Editing an antibody Fv against a Bacillota DUF2892 domain-containing protein

The target sequence: MFSFPDTTKRVELNTDKYINEKIRKRTLKNIEYYTNKENEEIISRIKKLNKEWDIERLLEANAASAVILSTILGFKVNKKWFYISSIVGGFLLQHALQGWCPPVPIFRRLGVRTSSEIDYEKEILEKLLKAHGGY

The starting Fv: VH: EVKLVESGGDLVKPGGSLKLSCAASGFTFSKYPMSWVRQTPDKRLEWVATINRDGSIKYYPDSVKGRFTISRDNAKNTLYLQIDSLKSEDTAIYFCARILRLGVMEYWGQGTSVTVSS VL: DIVMTQSPATLSVTPGDRVSLSCRASQTIEFYLHWYQQKSHESPRLLIKFTMFLASGIPSRFSGSGSGSDFTLSINSVEPEDVGVYYCQNSYNTTLTFGGGTKLEIK

Backbone model:
């Protein structure tokens, strides 16, 4: 009997609490910085957040690149390269099911956020634009 | 230096009206939203009004809505609070405050005292 | 309206003590919690904004923590000048509400 974690929380639940707290504090510091800024600056920040790569996009891009390269090398150099394609596929499946695979701790320590964490900052910045004491 | 000075507090009878003023200096008044907060005799703080930079948007708690009117004159660097149909519950020290986004009361004036008594 | 409950109502301490003041919201207010200090015969003064960020000019002995609905203001070594009343304030929605205050006294 296995239950998979919630879609939006699986990476967070499998990240060290210290690292999650570090990411949360950085997000709050960014928001606090914009509380006295003009709307144009806040809108510019939101546009940058729309382009920020989340953990899913980063994993997908790296995994797909590794699979493509290892498959080409498996056909042109040595069939043993196909094992790397299988290992990368296994990591990707593990991430899809659990929100964790071996590269995830590294990316999270580097500050790579989930889409939910990025969206949280965006939601608060949008609230600043519409806020009670708006500029 | 940011400076906010309230005036216009007085002893008034129930049902009366009063207009409070807040003179602002030391900053570009027209760039900041402003609020009024009152402190009742039991030392509780109660927010009573907020106005945005150009005065187009005003917010009030339900307890004072319809009786209180916040306004500002950006040419005179002055914030106003019109209080109508005064009740004994309105007895308080009234502060004006410059606010940040998301309702942080960054700077406060010294307050003006309003007493409503028969 | 979001009700802000502060405890204790009064706290008597000796200079140098570490103290903690509690503020609880009737619902989650995430991090939209601010602290003010009011000394006798003075206006309130912003102490901490957004749960944990010290306002300009506030000594580092003050710190804030918490999230959701439970918040704490800490003073790691109380000085005689810290006497006064401390208020928490929520700004989660358009209606702003204050706690009832905690009075800090020196024994």

The site lay mainly on two helical stretches of the DUF2892 protein, around Arg24 to Thr35 and Tyr120 to His132, where hydrophobic residues sat among charged ones. Antibody residues are marked HC (heavy chain) or LC (light chain), unmarked residues are the target's, and numbering is sequential along each chain. All structures and binding effects here were computed, not measured.

The first step put tyrosine in place of LC Phe31, which touched Leu28, Ile31 and Ile124, and valine in place of LC Phe53, which touched Leu28, Lys29 and Glu32. Predicted recognition was intact, and the starting design remained the current lead. LC Tyr31 met Leu28 and Tyr120 and hydrogen-bonded to Arg24, while LC Val53 lost Glu32. Gains and losses may have cancelled.

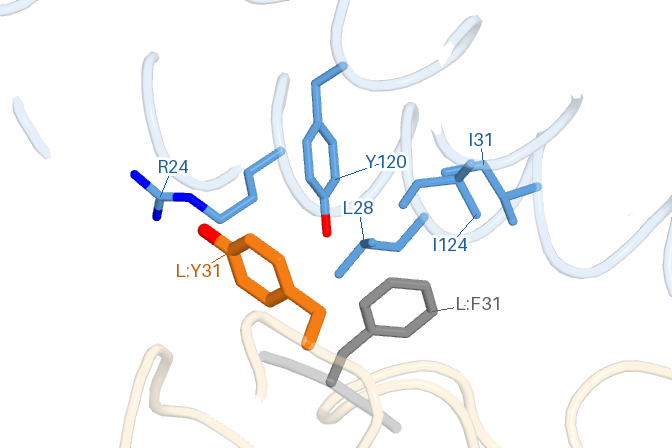
Tyrosine (orange) in place of LC Phe31 (gray), with the target's Arg24, Leu28 and Tyr120 in blue. In every panel, a dashed line is a polar contact in that particular model; the discussion ignores those that don't recur across predictions.

Next came tyrosine in place of HC Arg53, a CDR-H2 residue that formed a salt bridge with Glu38 and rested against Tyr135. The variant was expected to bind just as before and was not kept. The tyrosine only grazed Tyr135, suggesting that the salt bridge had contributed little.

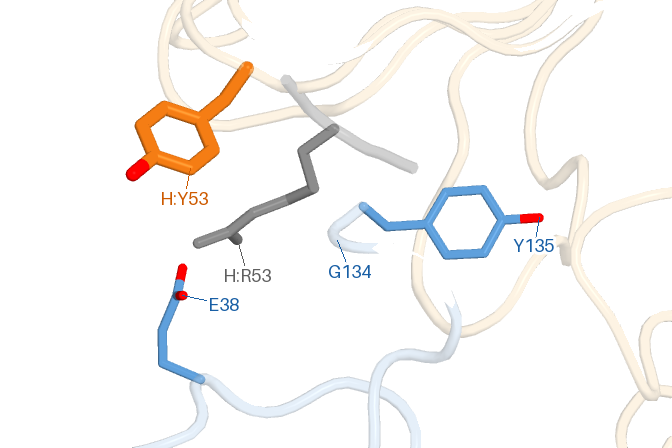
Tyrosine in place of HC Arg53, with Glu38 and Tyr135.

Step three, in CDR-L3, put threonine in place of LC Ser91, which had no stable contact, and isoleucine in place of LC Leu96, which touched His132. Computed binding was steady, and the current lead stood. Isoleucine, similar in size and hydrophobicity, still reached His132, and threonine found no partner.

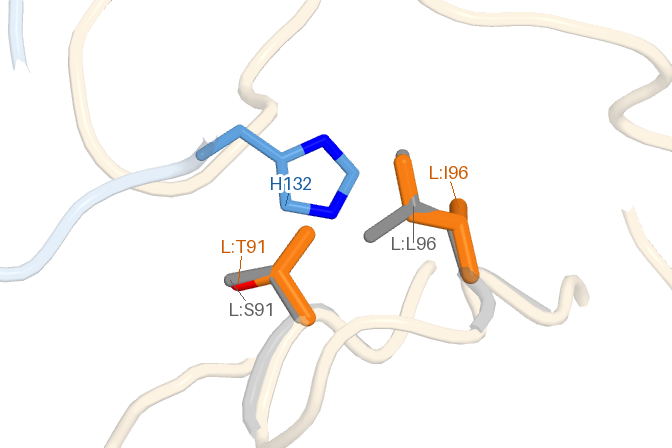
Isoleucine in place of LC Leu96 and threonine in place of LC Ser91, with His132.

Step four put glycine in place of HC Arg101 and phenylalanine in place of LC Tyr32. The CDR-H3 arginine had touched Thr35, Ile42, Leu128 and Tyr135, hydrogen-bonding to Asn39 and the backbones of Lys37 and Leu128. The tyrosine had only brushed Ile124 and Lys127. Predicted recognition was better, and this became the current lead.

The pose shifted: HC Gly101 made little contact, LC Phe32 settled on Ile124, and LC Glu30 and LC Phe31 reached Tyr120. Removing a bulky, charged side chain may have let CDR-L1 seat better, though neither edit was tested alone.

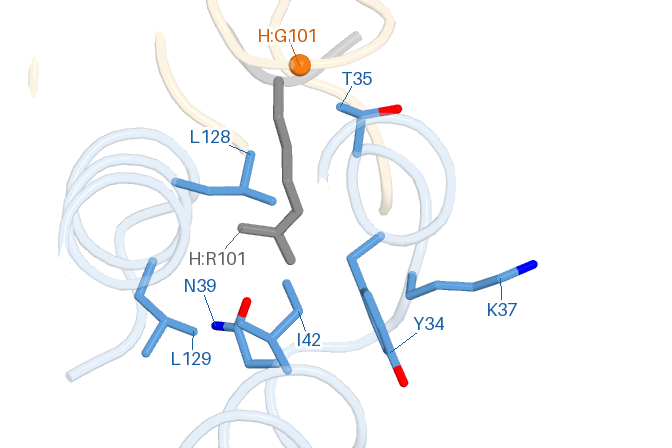
Glycine in place of HC Arg101, with Thr35, Asn39 and Leu128.

Step five tried leucine in place of HC Gly101, which skimmed Thr35 and Leu128, and leucine in place of LC Phe53, which covered Leu28, Lys29 and Glu32. The variant was modelled to bind about as avidly, so neither edit stayed. HC Leu101 reached Thr35, Leu128, His132 and Tyr135, and LC Leu53 added Lys25. Losses elsewhere, at Ile31, Asn36 and Glu38, perhaps offset this.

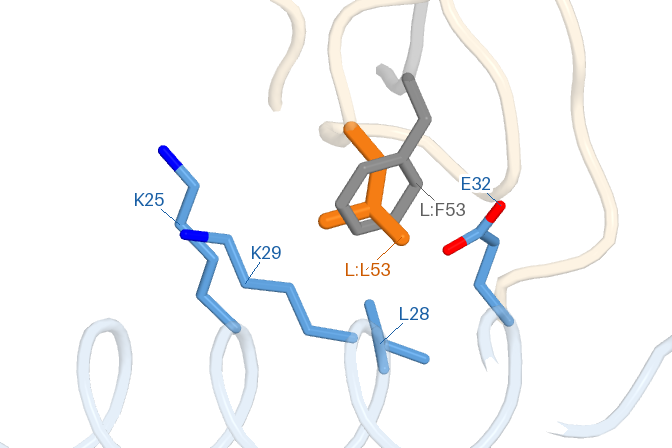
Leucine in place of LC Phe53, with Lys25, Leu28, Lys29 and Glu32.

Step six put tyrosine in place of LC Phe50, which lay against Glu32 and Thr35 from CDR-L2. Predicted binding was higher, and the edit joined the current lead. The ring kept only Thr35. A hydroxyl may suit these polar surroundings, but the contacts did not explain the gain.

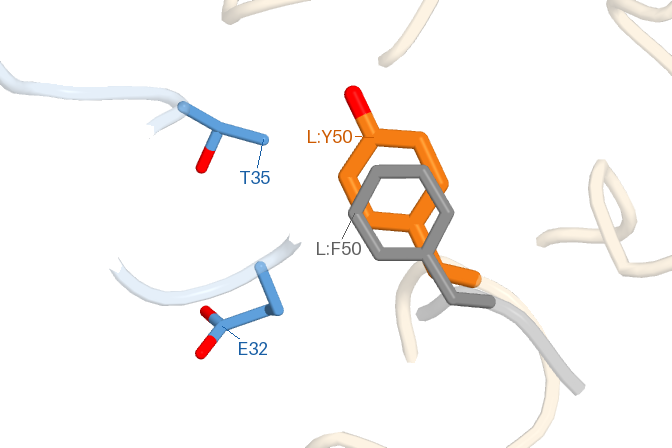
Tyrosine in place of LC Phe50, with Glu32 and Thr35.

Step seven combined tyrosine in place of HC Leu100, which touched Asn36, with valine in place of LC Phe53, still on Leu28, Lys29 and Glu32. Computed recognition was far poorer, and both were dropped. No reliable pose emerged. Since LC Val53 had been tolerated in step one, crowding by the tyrosine seemed the likelier cause.

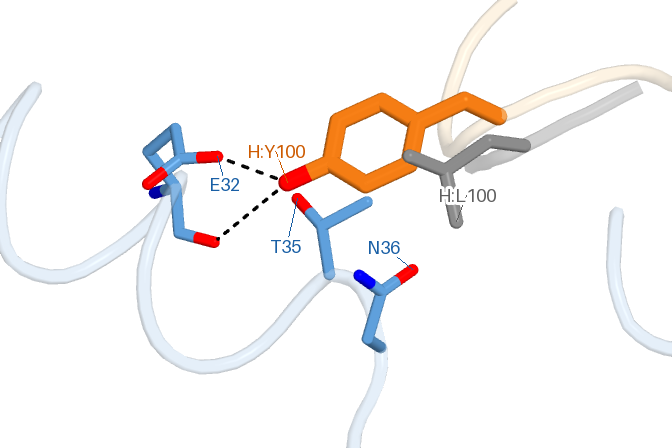
Tyrosine in place of HC Leu100, with Glu32, Thr35 and Asn36.

Step eight put lysine in place of HC Tyr32, leucine in place of HC Pro33 and glutamate in place of HC Ile57. Only the proline had touched the target, faintly, at Ala131. The variant was expected to bind more avidly, and all three edits entered the current lead. HC Leu33 lay against Ala131 and His132, while the charged newcomers made no lasting contact. Leucine's longer reach was a plausible reason, but it was not isolated.

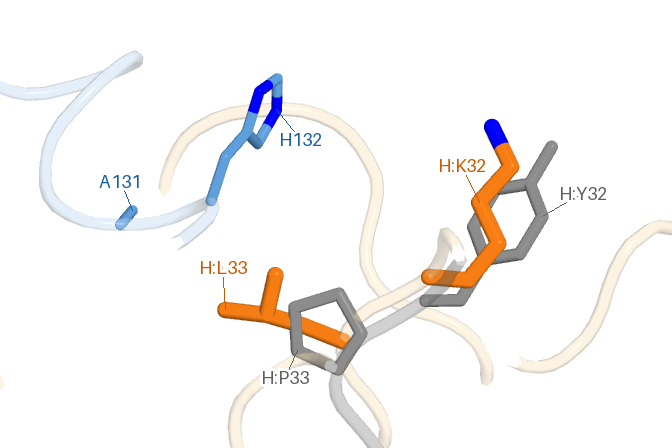
Leucine in place of HC Pro33 and lysine in place of HC Tyr32, with Ala131 and His132.

Step nine put asparagine in place of HC Gly101, valine in place of HC Leu102 and leucine in place of LC Phe32. The glycine had grazed Thr35 and Leu128, the old leucine had held Lys127 and Leu128, and the ring had covered Ile124. Predicted binding was much lower, and the edits were discarded. The complex could not be modelled confidently, so disrupted packing along this helix was only a guess.

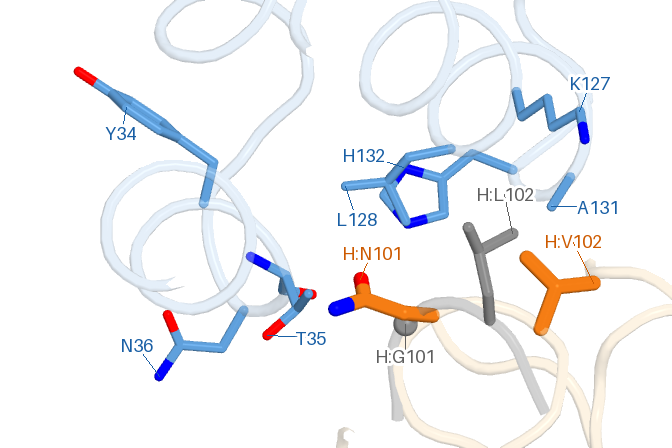
Asparagine in place of HC Gly101 and valine in place of HC Leu102, with Thr35, Lys127 and Leu128.

Step ten tried aspartate in place of LC Phe31, which now spanned Leu28, Ile31 and Tyr120. Modelled recognition was poorer, and the current lead stood. Aspartate kept Leu28 and formed a salt bridge with Arg24 but lost Ile31 and Tyr120. The charge pair apparently could not replace a ring bridging both helices.

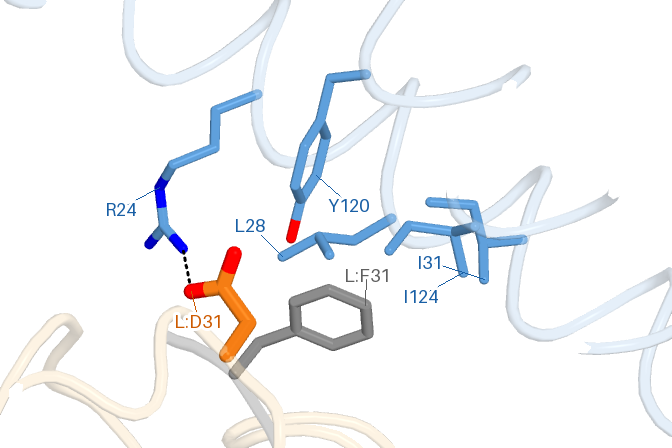
Aspartate in place of LC Phe31, with Arg24, Leu28, Ile31 and Tyr120.

Step eleven put isoleucine in place of HC Leu33 (on Ala131 and His132), serine in place of LC Phe31 (on Leu28, Ile31 and Tyr120) and tyrosine in place of LC Phe53 (on Leu28, Lys29 and Glu32). The variant was predicted to bind less avidly and was set aside. HC Ile33 and LC Tyr53 preserved their partners, the latter adding a hydrogen bond to the Lys29 backbone. LC Ser31 hydrogen-bonded to Arg24 but gave up Ile31 and Tyr120, probably the main cost.

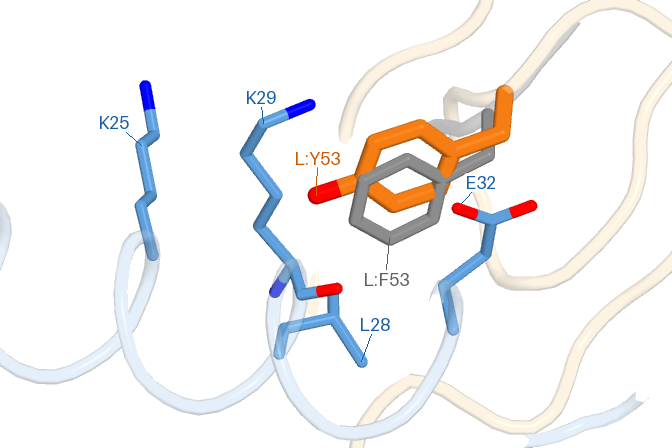
Tyrosine in place of LC Phe53, with Leu28, Lys29 and Glu32.

Step twelve put valine in place of HC Gly101, which lightly touched Thr35 and Leu128. Computed binding was far lower, so glycine stayed. Valine met Leu128 and Ala131, but HC Leu33 lost Ala131 and His132, and HC Leu100 lost Asn36. Leucine had been tolerated here in an earlier design, so branching close to the backbone may have mattered more than size.

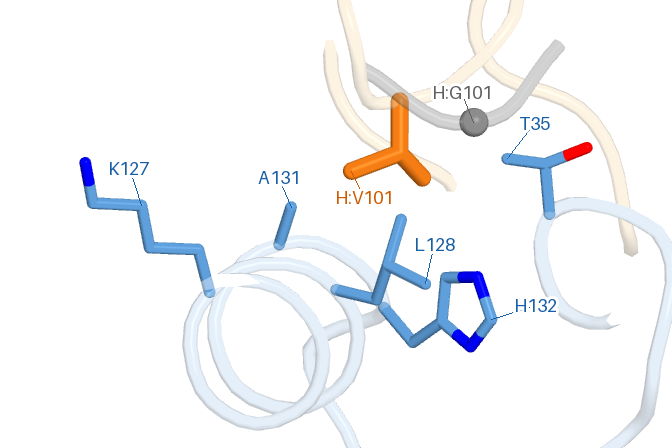
Valine in place of HC Gly101, with Thr35, Leu128 and Ala131.

Step thirteen paired phenylalanine in place of HC Asn52, which brushed Ala131, with isoleucine in place of LC Phe31, on Leu28, Ile31 and Tyr120. Predicted recognition was much poorer, and neither was kept. HC Phe52 reached Ala131 and Gly133, while LC Ile31 retained only Leu28. Hydrophobicity without a ring may have been insufficient, though the HC edit could have shared the blame.

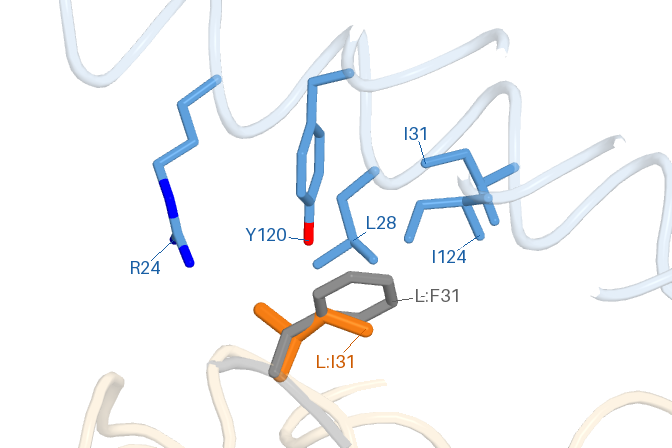
Isoleucine in place of LC Phe31, with Leu28, Ile31 and Tyr120.

Step fourteen put serine in place of HC Leu33 (on Ala131 and His132), threonine in place of HC Gly101 (near Thr35 and Leu128) and alanine in place of LC Phe31 (on Leu28, Ile31 and Tyr120). The variant was expected to bind far less avidly and was dropped. It gave no dependable pose. Shrinking two packing residues while adding a valine-like branch in CDR-H3 may have compounded the damage.

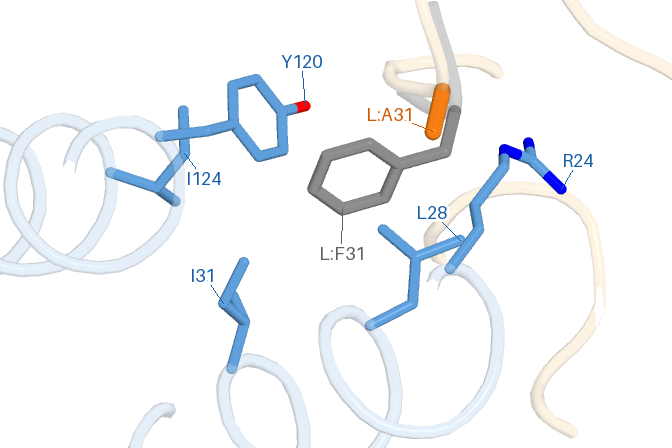
Alanine in place of LC Phe31, with Leu28, Ile31 and Tyr120.

Step fifteen put arginine in place of HC Gly101, beside Thr35 and Leu128, and serine in place of LC Asn93, which had no stable contact. Predicted binding was much lower, leaving the current lead unchanged. Serine stayed clear of the target. Arginine recovered its old hydrogen bonds and added one to His132, but HC Arg53 lost its own bond to His132, and HC Leu100 lost Asn36. Unsettling those neighbours and desolvating a charge may have outweighed the new bonds.

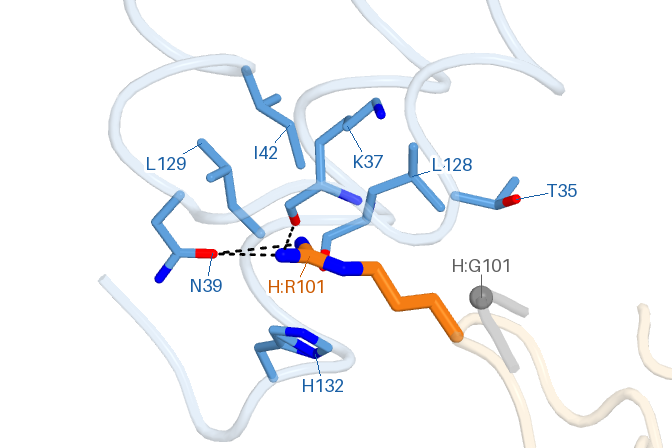
Arginine in place of HC Gly101, with Lys37, Asn39, Leu128 and His132.

The best design came from step eight and carried HC Lys32, HC Leu33, HC Glu57, HC Gly101, LC Phe32 and LC Tyr50. Its predicted binding was far better than the starting design's, with moderate confidence in the interface.

Its sequence: VH: EVKLVESGGDLVKPGGSLKLSCAASGFTFSKKLMSWVRQTPDKRLEWVATINRDGSEKYYPDSVKGRFTISRDNAKNTLYLQIDSLKSEDTAIYFCARILGLGVMEYWGQGTSVTVSS VL: DIVMTQSPATLSVTPGDRVSLSCRASQTIEFFLHWYQQKSHESPRLLIKYTMFLASGIPSRFSGSGSGSDFTLSINSVEPEDVGVYYCQNSYNTTLTFGGGTKLEIK

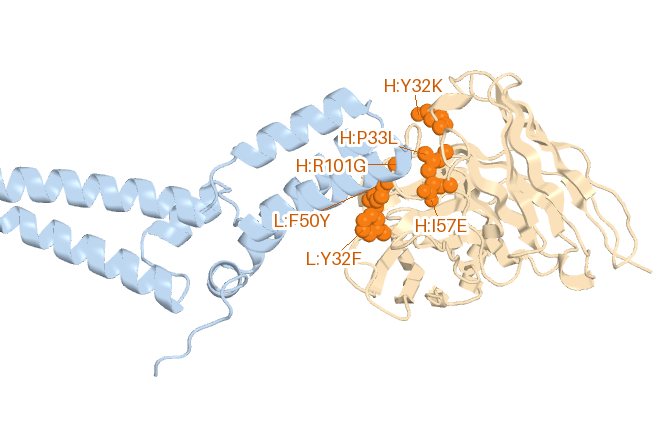
The final complex, with the target pale blue, the binder pale orange and the changed side chains as orange spheres.

On the light chain, the predictions favored aromatic rings: LC Phe31 across Leu28, Ile31 and Tyr120, LC Phe32 on Ile124 and LC Tyr50 on Thr35. LC Lys49 paired with Glu32, and nearby LC Phe53 seemed more open to substitution. On the heavy chain, they favored aliphatic packing, with HC Leu33 on Ala131 and His132, HC Leu100 on Asn36 and HC Leu102 on Lys127 and Leu128, alongside a compact HC Gly101. They argued against trading the LC Phe31 ring for a polar contact with Arg24, and against valine, and probably arginine, in place of HC Gly101, where added contacts came at their neighbours' expense.